The target is a bacterial DUF4911 domain-containing protein.

Target sequence: MLIAVITNRWRRSVIQCRTVSRYVRLDRKDISYVRYVFEGYDGVANVTTVDGLRAVVKVTAVPDFVDVVDGIIEALSREIRCELLS

Starting antibody Fv, with heavy chain (HC) and light chain (LC) each numbered sequentially: VH: QVQLQQSGAELVKPGASVKLSCKASGYTFTKYHTNWVRQRPEQGLEWIGWILPQYDRTQYNEKFKGKATLTTDTSSSTAYMQLSRLTSEDSAVYFCARARTPGALEYWGQGTLVTVSA VL: DIVMTQSPATLSVTPGDRVSLSCRASQSVDKLLHWYQQKSHESPRLLIKYASTLESGIPSRFSGSGSGSDFTLSINSVEPEDVGVYYCQNSLELPFTFGAGTKLELK

Folding the sequences together gives this model.
């Protein structure tokens, strides 16, 4: 059980006690690039590869940051294959 | 200190090419986008493109494809932009700028003036 | 291309005034909108990223608001050093596009 004190953005995200996930299909060569992009937004989202063969990643954020995540996914979809599944 | 030091002013004839440089210091050059932006007199700012060495990615404004070519020398932490077949419409100040996320241009070079004159 | 429209083109102010600069995108850019300041004979400087996040080292008198297609940069008490041109910029869609700028000048 996570007992969190609000001391930074990441801890605030955990204290909200719920998350929203987006599943995105990529080309396999782009998985590390997509992780790089989301990592540039410190504390906004966590990216997990859920299916390396089909190149599906899971982007997890608290509700406060979901609009930012959706904007990043939309921007990525204009430069690489980046298909929002859910 | 993050710094982007650009090459000196260029005076060139129409039809020539020029290669501008942008020397980065104070950060891990390959982990950031280096963007190029043109500012013509009275015409504001135009994004040309970016290059990201870590992932071997480059993106261009379609308007500048065939005009601009972006490269890097990672050993010297230097970004380059070659401008080809110059015309008077290419006379401008050209900036390089660092971005961690695409399009958020957080540190800028001092600019390089290119003048194309017959 | 997304067209960024800034108004007014020029804004004449007295130090201490509260001012607002408008930026409108021709289609939604969500929050992927940035503001820059360019003083005479200088490079642009990033002020506000993602519509409302103040960049490190920028005075707190600057603030940004908006989402989608309608954005505002506010200066709550203008200082003489704030003279310059302010640009908004789309970073959602390639090519990244800038507005024509709002020139802030002293009366």
């Amino acid at each position: 059980m996570l007992i969190a004190v609000i001391t930074n953005r990441w801890r605030r995200s955990v204290i909200q006690c719920r998350t929203v996930s987006r599943y995105v299909r990529l080309d396999r060569k782009d998985i590390s690039y997509v992780r790089y992009v989301f990592e540039g937004y410190d504390g906004v989202a966590n990216v997990t590869t859920v299916d390396g063969l089909r190149a599906v990643v899971k982007v997890t954020a608290v509700p406060d940051f979901v609009d930012v995540v959706d904007g990043i996914i939309e921007a990525l979809s204009r430069e690489i294959r980046c298909e929002l599944l859910s | 200190q993050v710094q982007l030091q650009q090459s000196g002013a260029e005076l060139v004839k129409p039809g020539a090419s020029v290669k501008l440089s942008c020397k980065a210091s104070g950060y891990t050059f390959t982990k950031y986008h280096t963007n190029w932006v043109r500012q013509r007199p009275e015409q504001g700012l135009e994004w040309i493109g970016w290059i990201l060495p870590q992932y071997d990615r480059t993106q261009y404004n379609e308007k500048f494809k065939g005009k601009a070519t972006l490269t890097t020398d990672t050993s010297s932490s230097t970004a380059y932009m070659q401008l080809s077949r110059l015309t008077s419409e290419d006379s401008a100040v050209y900036f390089c700028a660092r971005a961690r996320t695409p399009g958020a241009l957080e540190y800028w070079g001092q600019g390089t003036l290119v003048t194309v004159s017959a | 291309d997304i067209v960024m429209t800034q108004s007014p083109a020029t804004l004449s102010v007295t130090p201490g005034d509260r001012v607002s600069l408008s930026c409108r995108a021709s289609q939604s850019v969500d929050k992927l909108l940035h503001w820059y300041q360019q003083k005479s004979h200088e490079s642009p400087r990033l002020l506000i990223k993602y519509a409302s996040t103040l960049e490190s080292g920028i005075p707190s008198r600057f603030s940004g608001s908006g989402s989608g297609s309608d954005f505002t940069l506010s200066i709550n008490s203008v200082e003489p050093e704030d003279v310059g041109v302010y640009y908004c910029q789309n970073s959602l869609e390639l090519p990244f596009t800038f507005g024509a700028g709002t020139k802030l000048e002293l009366k």

All structures and binding outcomes here are computed predictions, not measurements.

## Variant 1

With HC R57L, LC D30K and LC Y50H, predicted affinity falls sharply from the starting design, the initial reference. In the reference, HC Arg57 lies against target Tyr33 and holds target Glu79 by a salt bridge and a hydrogen bond to its backbone. LC Tyr50 meets target Tyr41, and LC Asp30 grazes target Gly71. Leucine cannot make arginine's polar bonds, a plausible cost, but the variant has no reliable placement in which to check this.

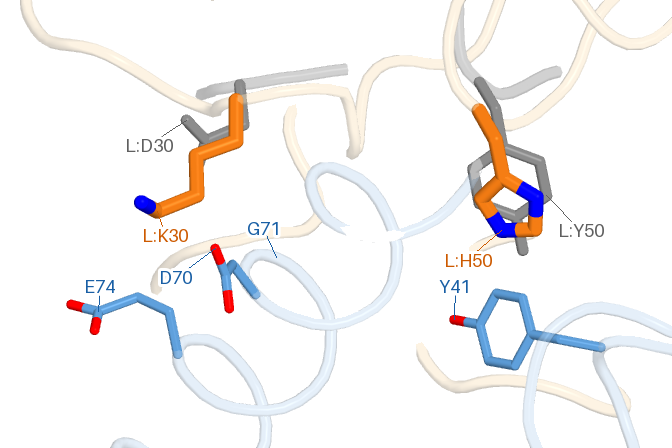
LC D30K and Y50H near target Tyr41, Asp70, Gly71 and Glu74, with old side chains gray, new ones orange and target residues blue. Here and below, any dashes link polar atoms that lie close in one sampled model; the text goes by what most predictions agree on, which may be fewer bonds.

## Variant 2

HC Y55L with HC R57L is strongly disfavored by the calculation. In the reference, HC Tyr55 rests on Ser32, Tyr33 and Tyr36 of a target helix. Two leucines remove both that ring and the charge facing target Glu79. The binding mode becomes uncertain, and either loss could be responsible.

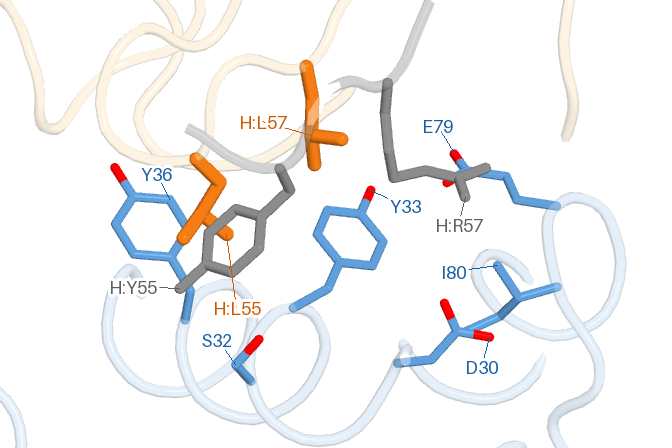
HC Y55L and R57L near target Ser32, Tyr33, Tyr36 and Glu79.

## Variant 3

Substituting HC Y55N and HC R57I is predicted to weaken binding greatly. Asparagine offers much less surface to the target tyrosines than a ring does, and isoleucine cannot pair with target Glu79. Again no dependable complex emerges, and the starting design remains the reference.

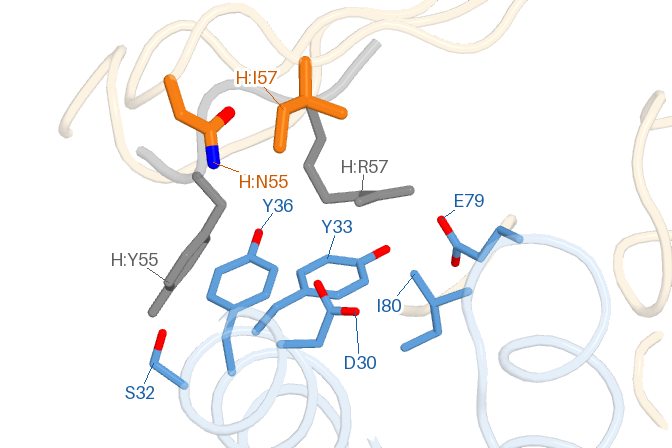
HC Y55N and R57I, overlaid on the reference pose, near target Tyr33, Tyr36 and Glu79.

## Variant 4

For HC Y55F, HC R57K and LC E55Q, predicted affinity rises. HC Phe55 covers target Ser32, Tyr33 and Tyr36 as tyrosine does, so the hydroxyl appears dispensable. HC Lys57 stays against target Tyr33, while its salt bridge goes to target Asp30 instead of Glu79. LC position 55 has no lasting target contact before or after. Keeping both ring and charge seems to preserve this patch, though the gain cannot be assigned to any one change. All three substitutions enter the reference.

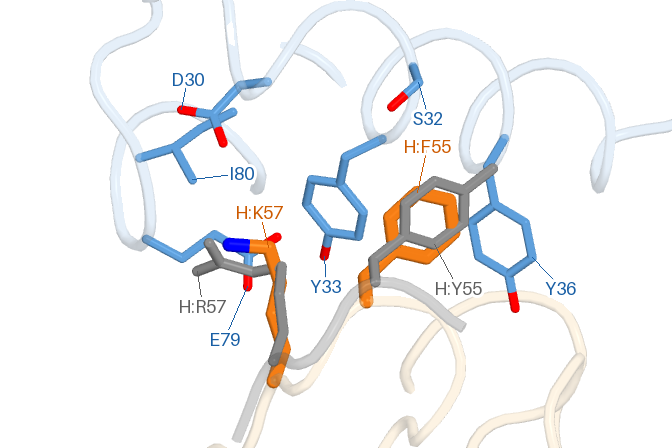
HC Y55F and R57K near target Asp30, Ser32, Tyr33, Tyr36 and Glu79.

## Variant 5

The pair HC L52F and LC D30N is far inferior by the score. HC Phe52 touches target Tyr33 and Tyr36, as leucine does. LC position 30 goes from brushing target Asp67 to brushing Asp70, Gly71 and Glu74.

Around target Tyr36, HC His33 loses contact and the HC Arg100 backbone loses its hydrogen bond, while HC Lys31 and Gln54 gain packing. LC Leu92 leaves target Gly71, and HC Trp50 reaches target Glu79. The bulkier ring may disturb the fit, but these mixed changes do not clearly explain so large a drop.

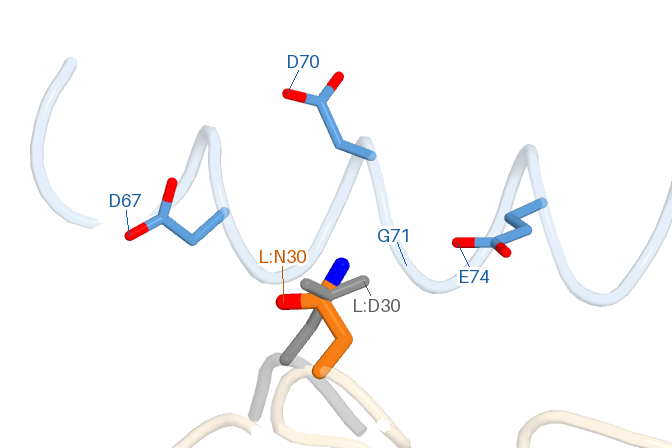
LC D30N near target Asp67, Asp70, Gly71 and Glu74.

## Variant 6

When HC F55I is combined with LC L92K, predicted affinity falls steeply, and the model finds no convincing pose. Branched isoleucine lacks the flat face that HC Phe55 presents to the target tyrosines. Lysine puts a charge where LC Leu92 lies against target Gly71. Either could spoil a close nonpolar fit.

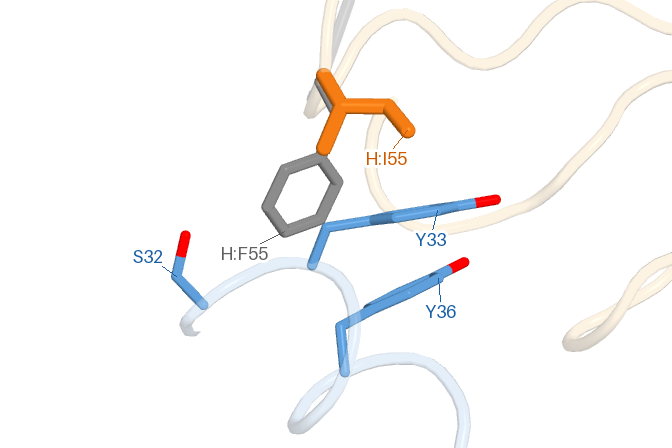
HC F55I, overlaid on the reference pose, near target Ser32, Tyr33 and Tyr36.

## Variant 7

HC L52V, HC F55L and LC L32E together are predicted to weaken binding severely. Both HC substitutions shrink side chains that cover target Tyr33 and Tyr36. LC Leu32 has no stable contact in the reference, but glutamate there adds negative charge near an acidic target helix. With the complex left unresolved, these remain possible explanations.

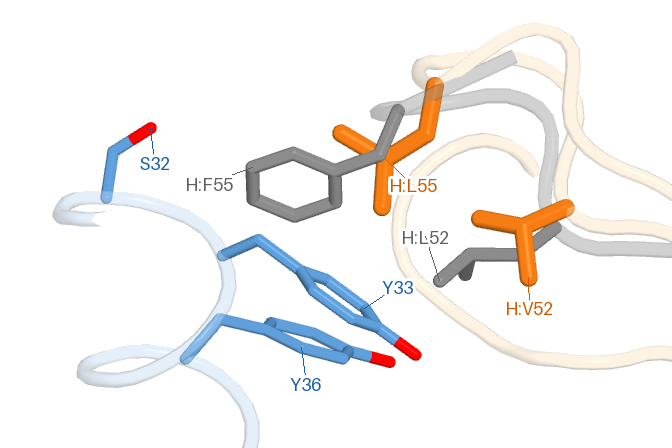
HC F55L and L52V, overlaid on the reference pose, near target Ser32, Tyr33 and Tyr36.

## Variant 8

The combination of HC F55T, HC R100V and LC D30K is heavily disfavored by the calculation. In the reference, HC Arg100 in CDR-H3 lies along target Tyr36 and Gly40 and hydrogen-bonds to the Tyr36 backbone. Valine has neither its reach nor its side-chain donors, and threonine removes the ring at HC 55, so target Tyr36 probably loses support from both. No trustworthy pose shows what LC Lys30 does.

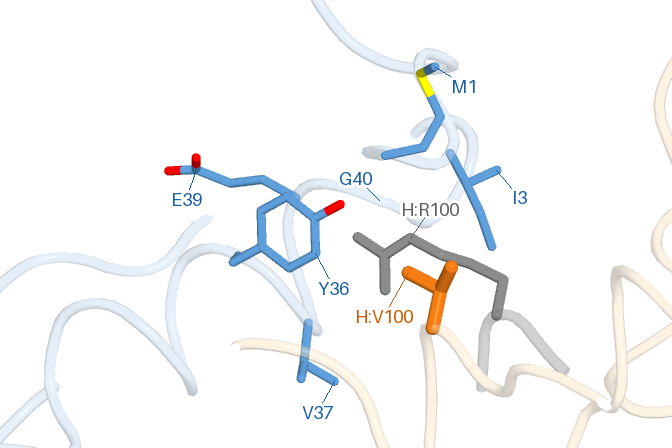
HC R100V near target Tyr36, Val37, Glu39 and Gly40.

## Variant 9

HC K57R with LC L92I leaves predicted affinity about level. HC Arg57 keeps lysine's contacts with target Asp30 and Tyr33 and also bonds to the side chain and backbone of Glu79. LC Ile92 loses leucine's contact with target Gly71. Elsewhere, HC Thr101 moves from target Gly40 to Val37, and HC Pro102 gains target Tyr41 as LC Tyr50 loses it. Gains and losses may cancel, and the reference is unchanged.

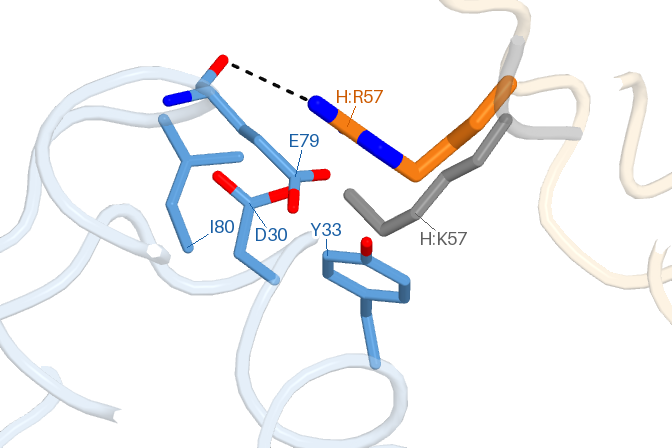
HC K57R, with the reference overlaid on the variant's pose, near target Asp30, Tyr33 and Glu79.

## Variant 10

A variant carrying HC F55L, LC Y50F and LC L92N is markedly inferior by the score. It removes the ring facing target Tyr33 and Tyr36, deletes a hydroxyl near target Tyr41, and makes the residue facing target Gly71 polar. Its placement is unreliable, as in every variant so far without an aromatic at HC 55, although each of those also carries other substitutions.

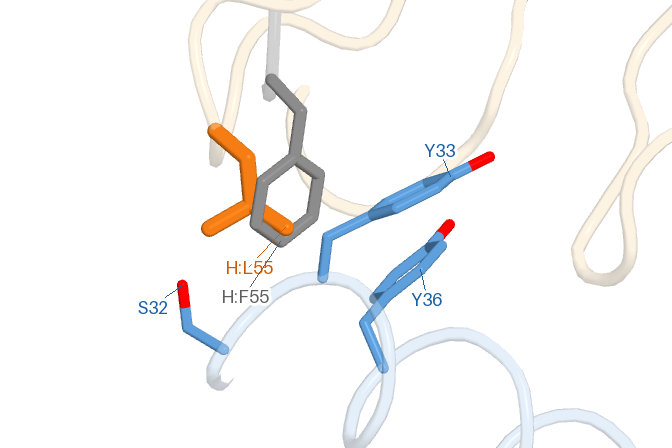
HC F55L near target Ser32, Tyr33 and Tyr36.

## Variant 11

LC D30R with LC E93V is predicted to strengthen binding. Where LC Asp30 only skims target Asp67, arginine forms salt bridges with Asp67 and Glu74 and lies across Asp70 and Gly71. LC Val93 gives up glutamate's salt bridge with target Arg78 but packs against that side chain. LC Ser67 gains a hydrogen bond to target Asp67 and LC Leu92 reaches target Ala75, while HC Lys57 releases target Asp30.

Together the substitutions remove negative charge opposite a largely acidic helix, which may account for the gain. Both are carried into the reference.

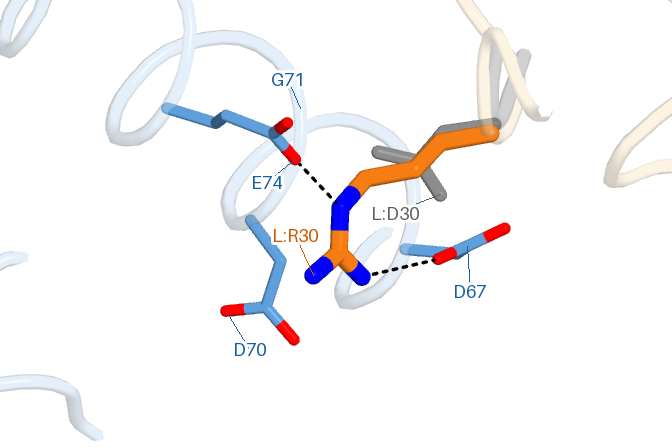
LC D30R near target Asp67, Asp70, Gly71 and Glu74.

## Variant 12

With LC R30G and LC V93L, predicted affinity is essentially unchanged. Glycine loses all of arginine's contacts, and neighboring LC residues lose theirs with target Asp67 and Glu74. LC Leu93 rests on target Arg78 as valine does. On the other side, HC Leu52 regains target Tyr33 and HC Lys57 regains target Asp30.

The LC Arg30 salt bridges therefore seem nonessential, unless these other changes compensate. The reference keeps LC Arg30 and Val93.

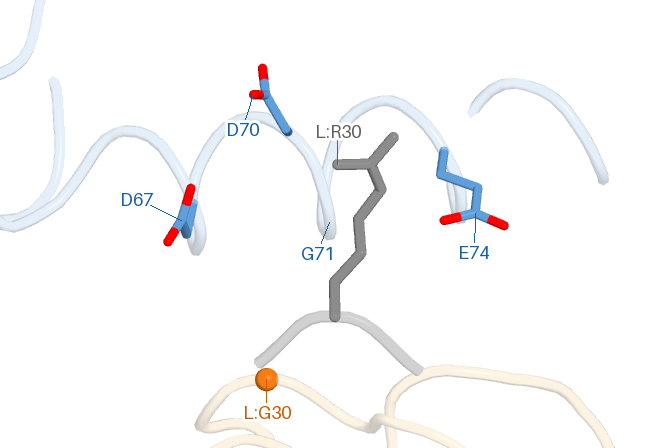
LC R30G near target Asp67, Asp70, Gly71 and Glu74.

## Variant 13

HC A99N with HC T101M is favored by the calculation. HC Met101 contacts the target loop at Gly40 and Tyr41, as threonine does, but with a longer, flexible, nonpolar side chain. HC position 99 makes no persistent target contact in either form. HC Pro102 now settles against target Val37 and Ile72, while hydrogen bonds from the HC Arg100 backbone to target Tyr36 and from LC Ser67 to target Asp67 disappear.

Better hydrophobic seating of CDR-H3 is a plausible cause, and either substitution could contribute. The pair joins the reference.

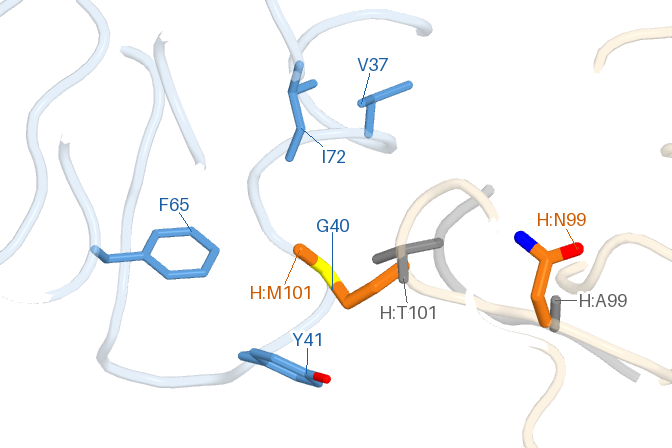
HC T101M and A99N near target Val37, Gly40, Tyr41 and Ile72.

## Variant 14

On introducing HC M101V and LC S56P, predicted affinity falls. HC Val101 still touches target Tyr41 but no longer Gly40, suggesting that it covers this loop less well than methionine. LC position 56 stays clear of the target, though an indirect effect of proline on CDR-L2 cannot be excluded.

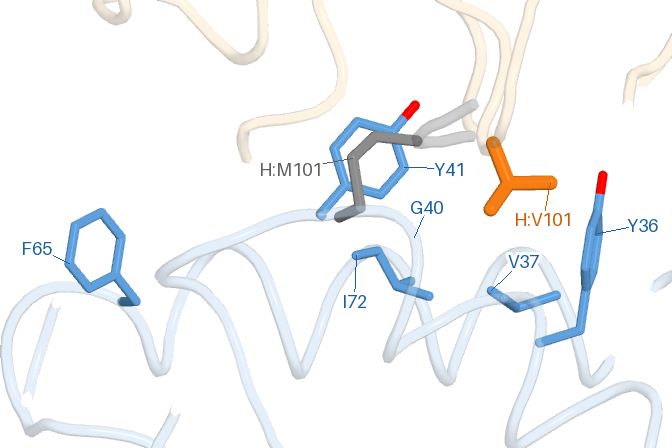
HC M101V near target Val37, Gly40, Tyr41 and Ile72.

## Variant 15

HC P102G together with LC R30N is predicted to weaken binding substantially, and the pose shifts. HC Gly102 trades proline's packing on target Val37 and Ile72 for a main-chain hydrogen bond with Gly40. LC Asn30 leaves target Gly71 and Glu74, hydrogen-bonding to Asp67 and touching Val68 instead.

HC Lys57 loses the salt bridge it makes with target Glu79 in the current reference, HC Arg100 leaves target Gly40, and HC Met101 slides from target Tyr41 to Asp42. Losing proline's rigidity and nonpolar surface may unseat CDR-H3. However, LC Asn30 also appears in the much weaker prediction for variant 5, so it may share responsibility.

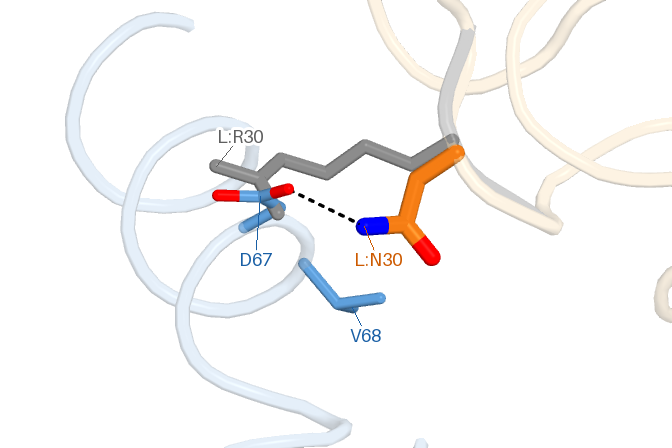
LC R30N, with the reference overlaid on the variant's pose, near target Asp67 and Val68.

## Variant 16

HC K31E and LC F96Y yield a variant comparable to the reference by the score. HC position 31 hydrogen-bonds to target Tyr36 through its own backbone, and the bond survives the charge reversal. Neither ring at LC 96 engages the target consistently. The substitutions are not retained.

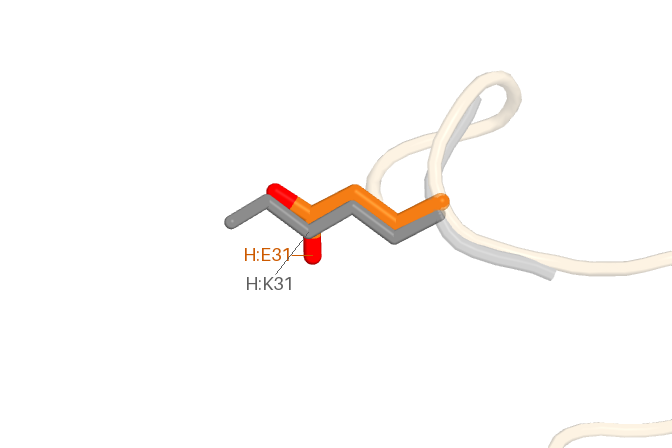
HC K31E, with no target residue close enough to be drawn.

## Variant 17

Pairing HC K31E with HC H33L is predicted to leave binding much the same. The backbone bond from HC 31 persists, and HC Leu33 takes over histidine's packing against target Tyr36. This contact apparently does not require an aromatic ring. The reference stands.

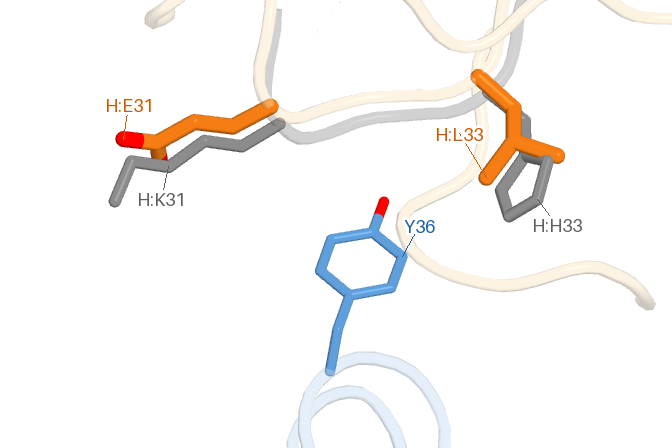
HC H33L and K31E near target Tyr36.

## Variant 18

For HC H33L with LC F96Y, predicted affinity holds about steady. HC Leu33 again meets target Tyr36, and LC Tyr96 has no stable target partner. The HC Arg100 backbone recovers its hydrogen bond to target Tyr36, while HC Pro102 loses target Ile72. Neither substitution is kept.

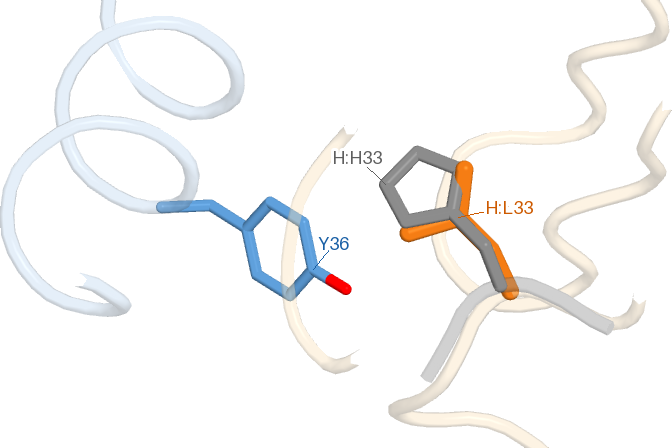
HC H33L near target Tyr36.

## The resulting design

The best design overall is variant 13, which carries HC Y55F, R57K, A99N and T101M, and LC D30R, E55Q and E93V. Its interface is modelled with confidence, and its predicted binding is far stronger than that of the starting design.

Final sequence: VH: QVQLQQSGAELVKPGASVKLSCKASGYTFTKYHTNWVRQRPEQGLEWIGWILPQFDKTQYNEKFKGKATLTTDTSSSTAYMQLSRLTSEDSAVYFCARNRMPGALEYWGQGTLVTVSA VL: DIVMTQSPATLSVTPGDRVSLSCRASQSVRKLLHWYQQKSHESPRLLIKYASTLQSGIPSRFSGSGSGSDFTLSINSVEPEDVGVYYCQNSLVLPFTFGAGTKLELK

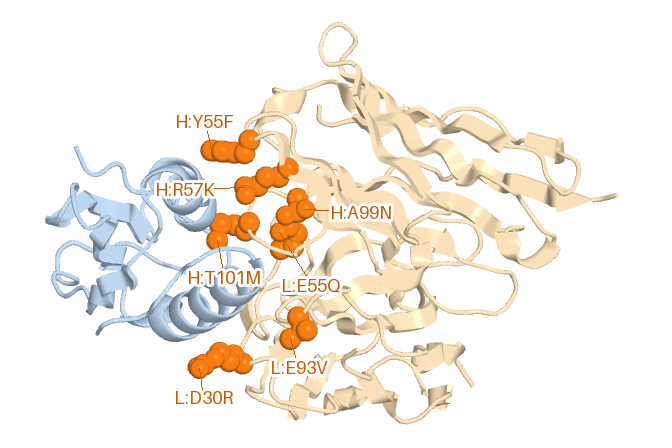
The final complex, with the target pale blue, the binder pale orange and side chains that differ from the start shown as orange spheres.

## What the predictions favor

Around target Ser32, Tyr33 and Tyr36, the predictions favor an aromatic ring at HC 55 and a long, positively charged side chain at HC 57, within reach of target Glu79 or Asp30. Leucine is the best-supported choice at HC 52. HC 33 accepts histidine or leucine, and HC 31, which bonds through its backbone, accepts either charge.

In CDR-H3, the favored set is Arg100 along target Tyr36 and Gly40, Met101 over Gly40 and Tyr41, and Pro102 against Val37 and Ile72. LC Lys49 also packs against and hydrogen-bonds to target Tyr41, though it is never varied.

Along the target helix from Asp67 to Arg78, the predictions favor a less acidic LC with nonpolar contacts: Leu32 on target Gly71 and Ile72, Tyr50 on Val68, Leu92 on Gly71, Glu74 and Ala75, and valine or leucine at LC 93 on Arg78. Arginine at LC 30 complements target Glu74, but glycine appears tolerated, and a salt bridge to target Arg78 seems unnecessary.

The calculation disfavors variants that lose the HC 55 ring or the HC 57 charge, shorten HC 100 to 102, or place asparagine at LC 30 or a polar side chain at LC 92. Each of these changes occurs alongside others, so their individual costs are inferred, with the most consistent evidence pointing to the ring at HC 55.